# Mutating a nanobody against a Marinimicrobia T9SS sorting domain protein

The target is a T9SS type A sorting domain-containing protein from a Marinimicrobia bacterium.

Target sequence: MSDVDCHGQETRHDTIVVKSFPNKILKVMSNPLNPKTRLELFLDGNHQVSLDVFDLLGRWSSSIIKVPLPSGKHIVPFNSKTLPSGLYFLVLKLDGQIAVTEKITLLK

Starting nanobody, numbered sequentially rather than by an antibody scheme: QVQLQESGGGLVQAGGSLRLSCVASGRSFIGSSDVWFRQAPGKERKFVAAIANEYIAYAESVKGRFTISRDNAKNTVHLQMNSLKPEDTAVYYCHSYDLRTREDYWGKGTQVTVSS

Co-folded model of the target and the binder:
């Protein structure tokens, strides 16, 4: 389980140490997924939310949602059927800013 | 040349119902994140409801009264508005974000007025 090294991606903009927080904003319910999972979002306020998938080279692969959401818990289904098996980054942005990057494994 | 056109607004008494439609031309709603917003006079535009594939979300103030849906055969997103209140009076806007091309589009809005 990778966590605090920011997997290199989070620190590209600033040289900071990113710690995991007690209240996770994004939980991937099944990882690896084959080909479906549920994504739990926990929002502390109203945000413009985007969820996107990138390959290991950082190239955009697909978008899951882009919607404004109120505070609270949200359950977002994700089906990776159109993506090849492998490792990907799931990126959550709030108001245009990366809030979470999770490595996910797709099985077929 | 993508255009979104809202319809179905109007004047209705409190407790009544209206059904808003947003029709797309020049593109399909398949594979989009589609959102209804509303803007009351002198206020900021506010989120009402969203649909993206199987995901649906509502603003708390409309839960249980409004239903968002998508009709792919007619390339239309609907907002069924029941048990209307004067507080629902606003211009309602349709917004679509294409999840594949990452382009977004806005309609011009439709007025909903709820009288007591």
């Amino acid at each position: 389980m990778s966590d605090v090294d920011c997997h290199g991606q989070e620190t590209r903009h600033d040289t900071i140490v990113v710690k995991s927080f007690p209240n996770k904003i994004l939980k991937v319910m099944s990882n690896p997924l084959n080909p479906k999972t549920r994504l739990e979002l926990f929002l502390d306020g109203n945000h413009q939310v985007s969820l996107d998938v990138f390959d290991l080279l950082g190239r955009w692969s697909s978008s899951i949602i882009k919607v404004p959401l109120p505070s609270g818990k949200h359950i977002v289904p994700f089906n990776s059927k159109t993506l090849p098996s492998g490792l990907y980054f799931l990126v959550l942005k709030l108001d245009g800013q990366i809030a979470v990057t999770e490595k996910i494994t797709l099985l077929k | 040349q993508v255009q979104l056109q809202e319809s179905g607004g109007g004047l209705v008494q409190a407790g009544g119902s209206l059904r808003l439609s947003c029709v797309a031309s020049g593109r399909s709603f398949i594979g989009s994140s589609d959102v209804w917003f509303r803007q009351a006079p002198g206020k900021e535009r506010k989120f009402v409801a969203a649909i993206a594939n199987e995901y649906i979300a509502y603003a708390e103030s409309v839960k249980g009264r409004f239903t968002i849906s998508r009709d792919n055969a007619k390339n239309t997103v609907h907002l069924q508005m029941n048990s209307l209140k004067p507080e629902d009076t606003a211009v309602y806007y349709c917004h679509s974000y294409d999840l594949r091309t990452r382009e977004d589009y806005w309609g011009k809005g439709t007025q909903v007025t709820v009288s007591s």

All structures here are computed models, and all binding outcomes are predictions drawn from them, not measurements.

## CDR2 and the neighboring surface

The first step is Y55W, which the model suggests leaves affinity lower than that of the starting design. In CDR2, Y55 lies against target I65, L69, I75, V76 and P77 and hydrogen-bonds to target H74. Tryptophan reaches target V67, gives up the H74 bond, and trades packing on I75 for a hydrogen bond to its backbone. The larger ring may fit this mostly nonpolar patch less well. The starting design remains the incumbent.

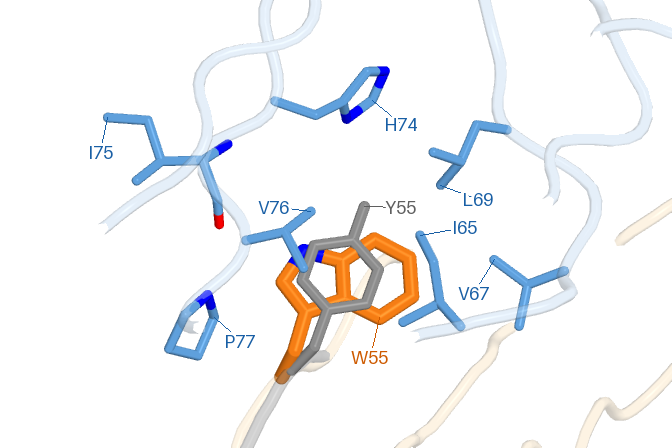
Y55W beside target I65, V67, L69 and H74 to P77, with the old side chain in gray, the new one in orange and target residues in blue. Here and below, any dashes link polar atoms that lie close in one sampled model; the text counts only contacts that most of the models share.

Judged against the incumbent, V35I/Y58F confers diminished predicted binding. V35 in CDR1 rests on target V67 and P68, whereas isoleucine, despite its extra carbon, keeps only V67. Binder position 58 in CDR2 just grazes target P70 with either ring. The lost proline contact is a plausible cause, though neither mutation is tested alone, and both are dropped.

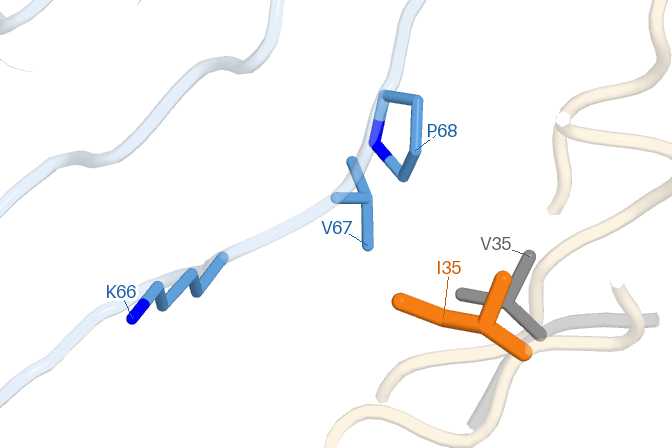
V35I with target K66, V67 and P68.

## CDR1 and CDR3 around target K66

With S33F, the modeled binder holds the target far less firmly. S33 in CDR1 sits against target K66 and hydrogen-bonds to its backbone. The variant has no reliable pose, so its contacts cannot be read, but a phenyl ring is probably too bulky for so close an approach and cannot hydrogen-bond as a hydroxyl does.

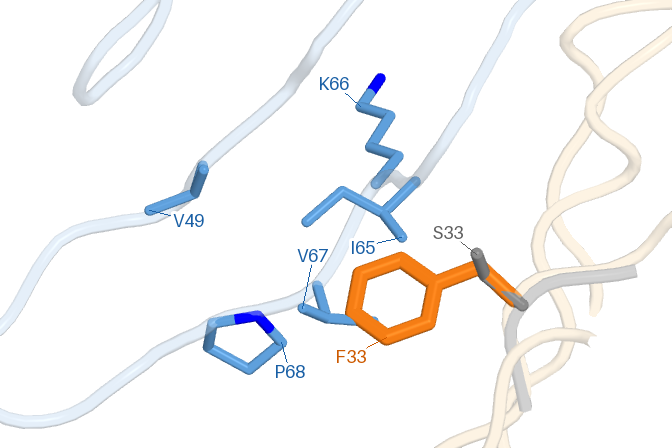
S33F laid onto the incumbent's pose, with target V49 and I65 to P68.

Given S33E, the binder is predicted to bind much worse. A glutamate near target K66 might seem to offer a salt bridge, yet the model cannot place this variant with confidence. Serine's hydrogen bond is to the lysine's backbone, and a long, charged side chain is presumably a poor substitute there.

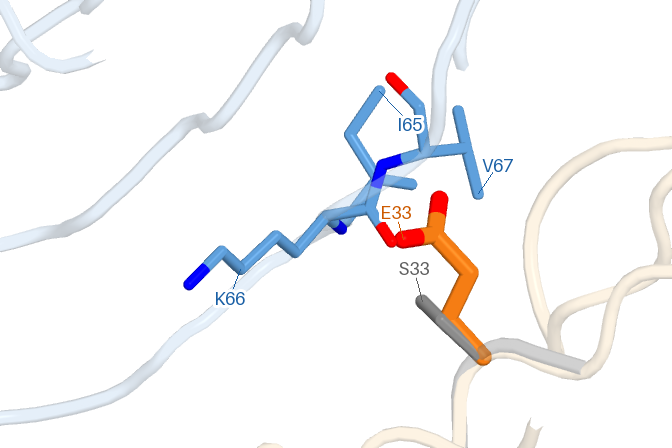
S33E laid onto the incumbent's pose, with target I65, K66 and V67.

According to the structural model, S33L/Y97K sharply decreases binding, and no dependable pose emerges. Both original residues touch target K66, with Y97 packing against it from CDR3. Leucine adds nonpolar bulk at binder position 33, while the new lysine replaces an aromatic surface with a charge that could repel K66. Either could be responsible.

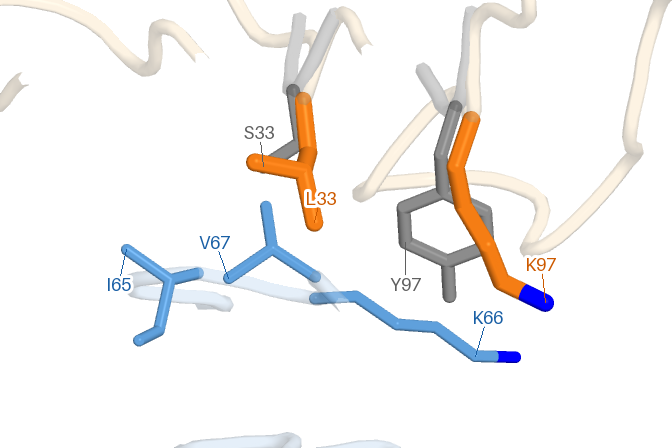
S33L/Y97K laid onto the incumbent's pose, with target I65, K66 and V67.

The model suggests that S33A/L99Y leaves affinity far lower than before. In the incumbent, L99 of CDR3 covers target S63, I64 and I65, but the variant's placement is too uncertain to show what tyrosine does there. Alanine removes serine's hydroxyl without adding bulk, which hints that smallness is not enough at binder position 33, although L99Y could also explain the loss. The starting design stands.

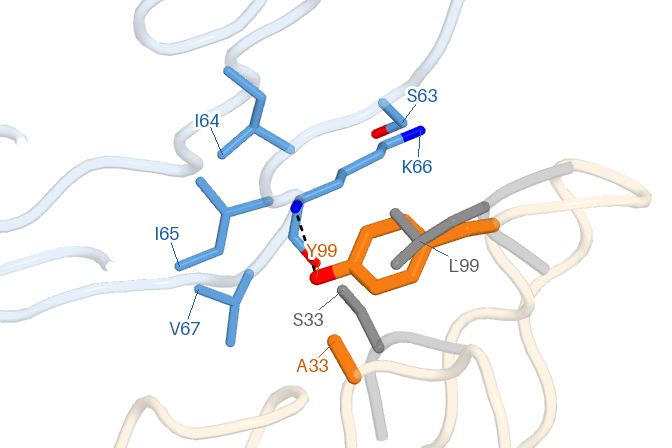
S33A/L99Y with target S63 to V67.

## CDR2 on the patch around target L69

Against the incumbent, Y55F confers improved predicted binding. Phenylalanine keeps the packing on target I65, L69, I75, V76 and P77 and loses the hydrogen bond to target H74. That bond is evidently dispensable in the model. A hydroxyl must shed water to enter an interface, and on this greasy patch it may cost more than it returns. The Y55F design becomes the incumbent.

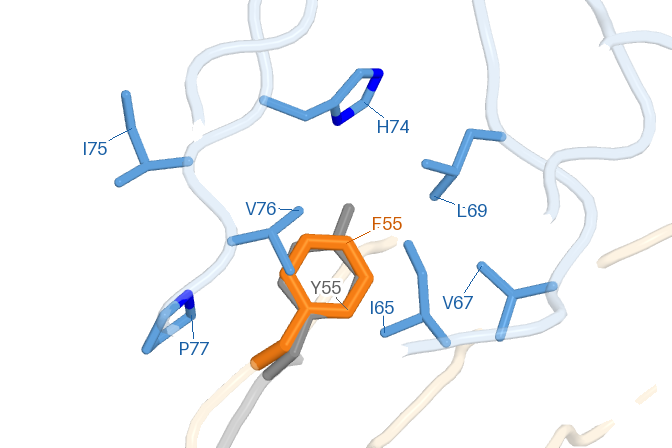
Y55F with target I65, V67, L69 and H74 to P77.

## CDR3 and CDR1 along the target strand from S63

With L99I, the binder is expected to hold the target much less firmly. Leucine spans target S63, I64 and I65, while its isomer touches only S63. CDR2 is affected too: binder E54 and F55 both lose target P77, and F55 picks up target H74. Isoleucine branches next to the backbone, which probably keeps its bulk from reaching along the strand. Leucine stays.

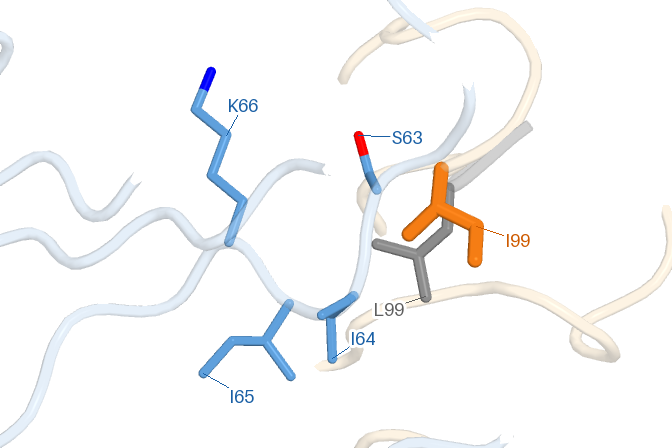
L99I with target S63 to K66.

If the binder receives S33Y/Y97E, it is predicted to bind far worse. No trustworthy pose remains to replace the S33 hydrogen bond and Y97 packing at target K66. Glutamate could in principle pair with that lysine, but it comes with a large ring at binder position 33, where phenylalanine alone is already damaging. This step therefore says little about Y97E itself.

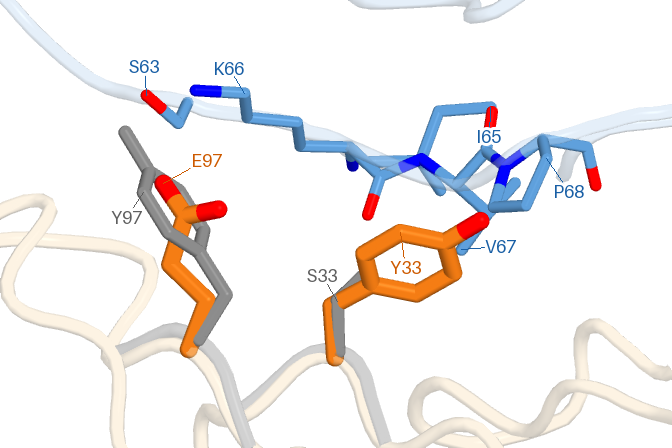
S33Y/Y97E laid onto the incumbent's pose, with target S63 and I65 to P68.

In the structural model, S28T/L99F increases binding. Binder position 28 in CDR1 makes no consistent target contact as serine or threonine. F99 covers target S63, I64 and I65 as leucine did, and a salt bridge appears between binder D104 in CDR3 and target K66. The flat ring may seat CDR3 more favorably on the strand, but no variant separates its effect from that of S28T. Both are carried forward, making S28T/Y55F/L99F the incumbent.

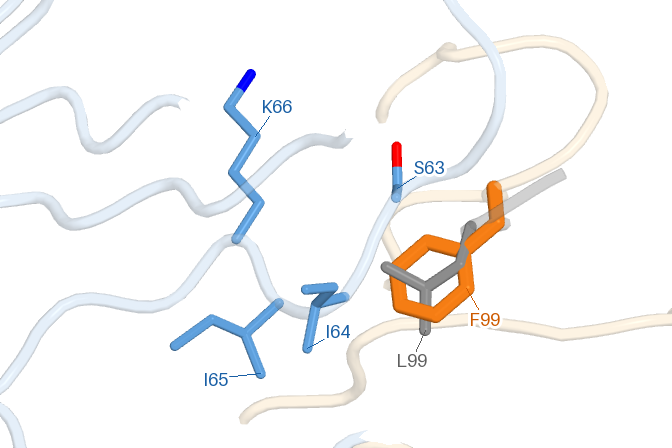
L99F with target S63 to K66.

## CDR2 near target I65 and P77

The model suggests that A52I/E54D leaves affinity far below the incumbent's. Binder A52 only brushes target I64 and I65, and binder E54 leans on target P77. Isoleucine might crowd the strand, and the shorter aspartate might fall short of the proline. With no reliable pose and both changes made together, these remain guesses, and neither mutation is kept.

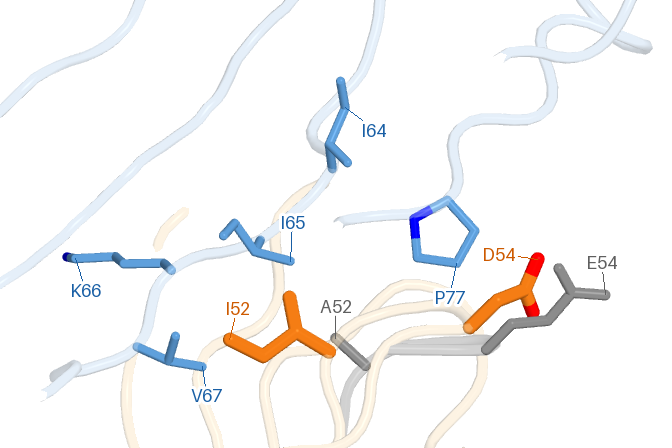
A52I/E54D laid onto the incumbent's pose, with target I64 to V67 and P77.

## The contacts at target K66

Judged against the incumbent, S33D/Y97K confers greatly diminished predicted binding, and the model settles on no convincing complex. Aspartate is shorter than glutamate but still puts a charge where serine meets the backbone of target K66. Binder K97 again exchanges ring packing for a like charge beside that lysine. Their separate effects are unknown.

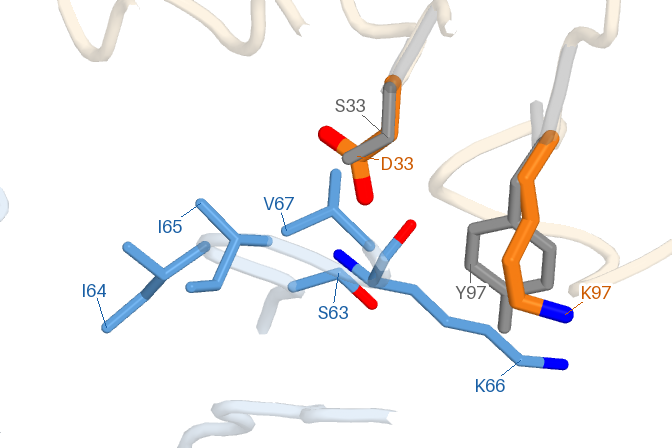
S33D/Y97K laid onto the incumbent's pose, with target S63 to V67.

With S33T, the computed binder holds the target far less firmly. Threonine retains a hydroxyl and adds just a methyl group, yet it too yields no dependable pose. Taken with the other substitutions here, this suggests that the approach to target K66 needs serine's small size and probably its hydroxyl as well. S33 stays.

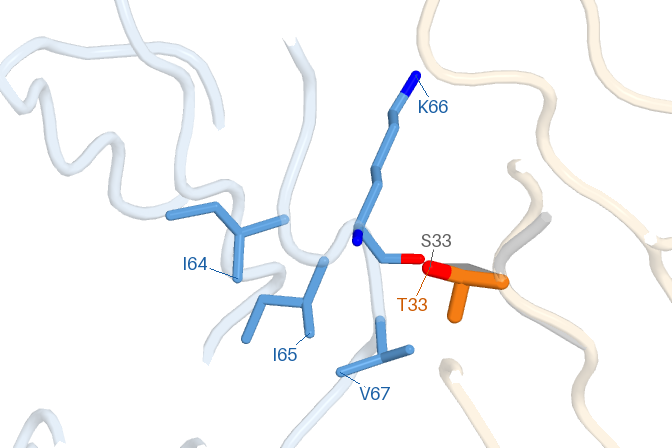
S33T laid onto the incumbent's pose, with target I64 to V67.

## Where CDR2 and CDR3 meet the target strands

Given N53S/F99M, the binder is predicted to bind worse. N53 in CDR2 skims target I64, and serine makes no steady contact. M99 keeps target S63 and I64 but misses I65, while binder F55 also loses I65 and binder E54 loses target P77. A flexible methionine may support this region less well than a ring, although N53S could contribute. The incumbent is unchanged.

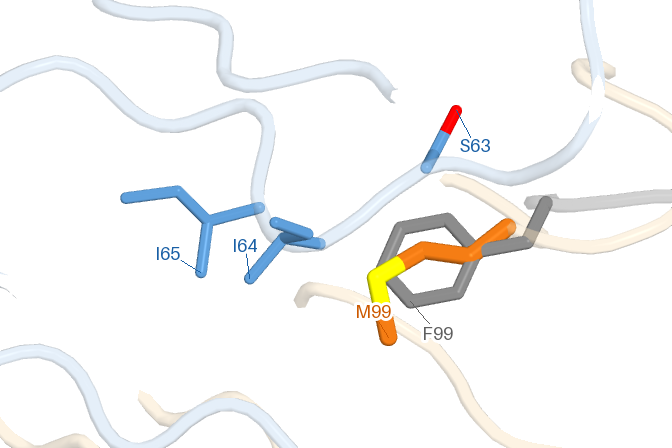
F99M with target S63, I64 and I65.

According to the structural model, F55L/A57S strongly decreases binding. Where F55 packs across the nonpolar patch, leucine loses target I65 and only grazes target L69, I75, V76 and P77. Binder A57 lightly touches L69, and serine adds only faint contacts with target P70 and H74. Leucine seems too small to cover the patch, though the paired mutation prevents firm attribution. Both are discarded.

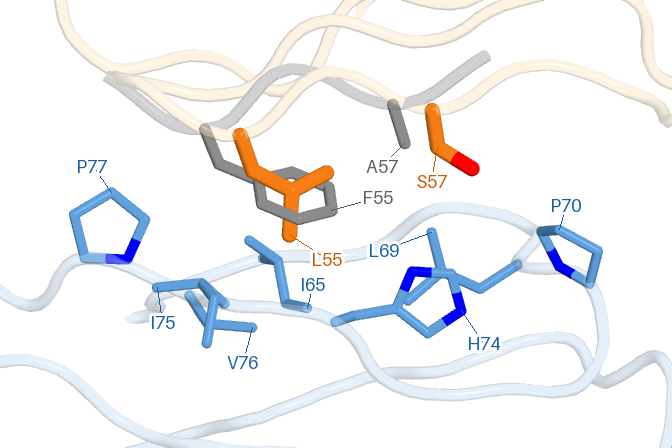
F55L/A57S with target I65, L69, P70 and H74 to P77.

The model suggests that F99I leaves affinity much lower than before. Isoleucine again touches only target S63, giving up I64 and I65, and binder S33 no longer packs against target K66. Seeing the same retreat in two backgrounds supports the inference that shape and reach matter here beyond hydrophobicity. Phenylalanine is retained.

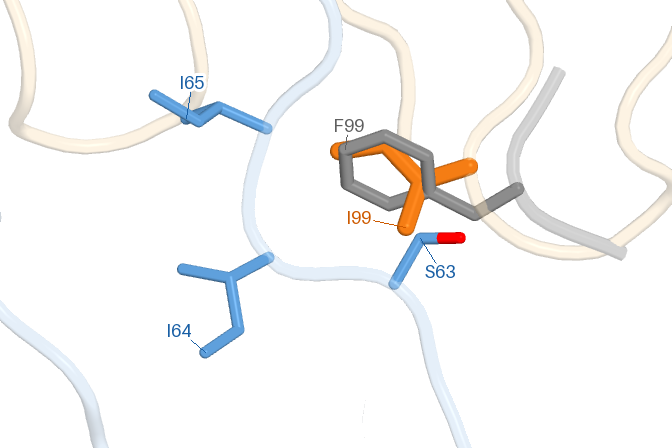
F99I with target S63, I64 and I65.

## What this target wants from a binder

The best design overall is S28T/Y55F/L99F. It is predicted to bind far better than the starting nanobody, with moderate confidence in its modeled interface.

Final sequence: QVQLQESGGGLVQAGGSLRLSCVASGRTFIGSSDVWFRQAPGKERKFVAAIANEFIAYAESVKGRFTISRDNAKNTVHLQMNSLKPEDTAVYYCHSYDFRTREDYWGKGTQVTVSS

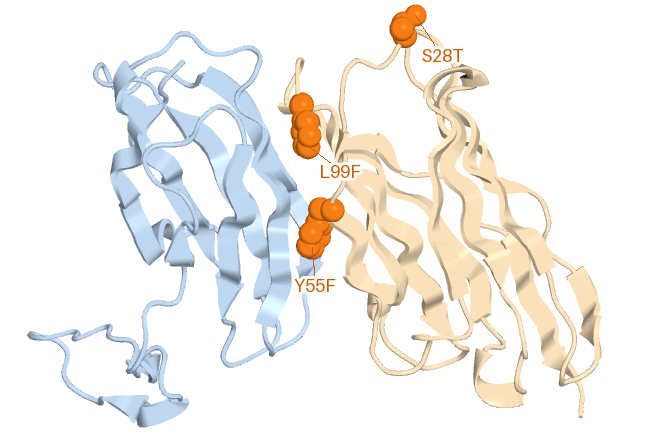
The final complex, with the target in pale blue, the binder in pale orange and the side chains that differ from the start as orange spheres.

The predictions favor serine at binder position 33, against the backbone of target K66. Every replacement tried, alone or paired, loses a reliable pose, so bulk, charge and even threonine are best avoided. Binder Y97 and D104 meet the same lysine through packing and a salt bridge, although Y97 is never varied alone.

At binder position 55, the models prefer phenylalanine on target I65, L69, I75, V76 and P77. Tyrosine and tryptophan do less well despite their hydrogen bonds, and leucine, tried alongside A57S, makes only weak contact. At position 99, they favor a nonpolar side chain that spans target S63 to I65. Phenylalanine, introduced with S28T, appears in the best design, and leucine also covers the stretch. Methionine falls short in its paired trial, and isoleucine is the clearest residue to avoid.

Around these positions, binder V35, A50 and the framework residues F37 and F47 cover target V67, P68 and P70, while binder E54 rests on target P77 and binder R102 on target W60. These are untested or changed only in pairs. Overall, the predictions favor closely fitted nonpolar packing around a serine at the target backbone, with no general reward for extra bulk or extra hydrogen bonds.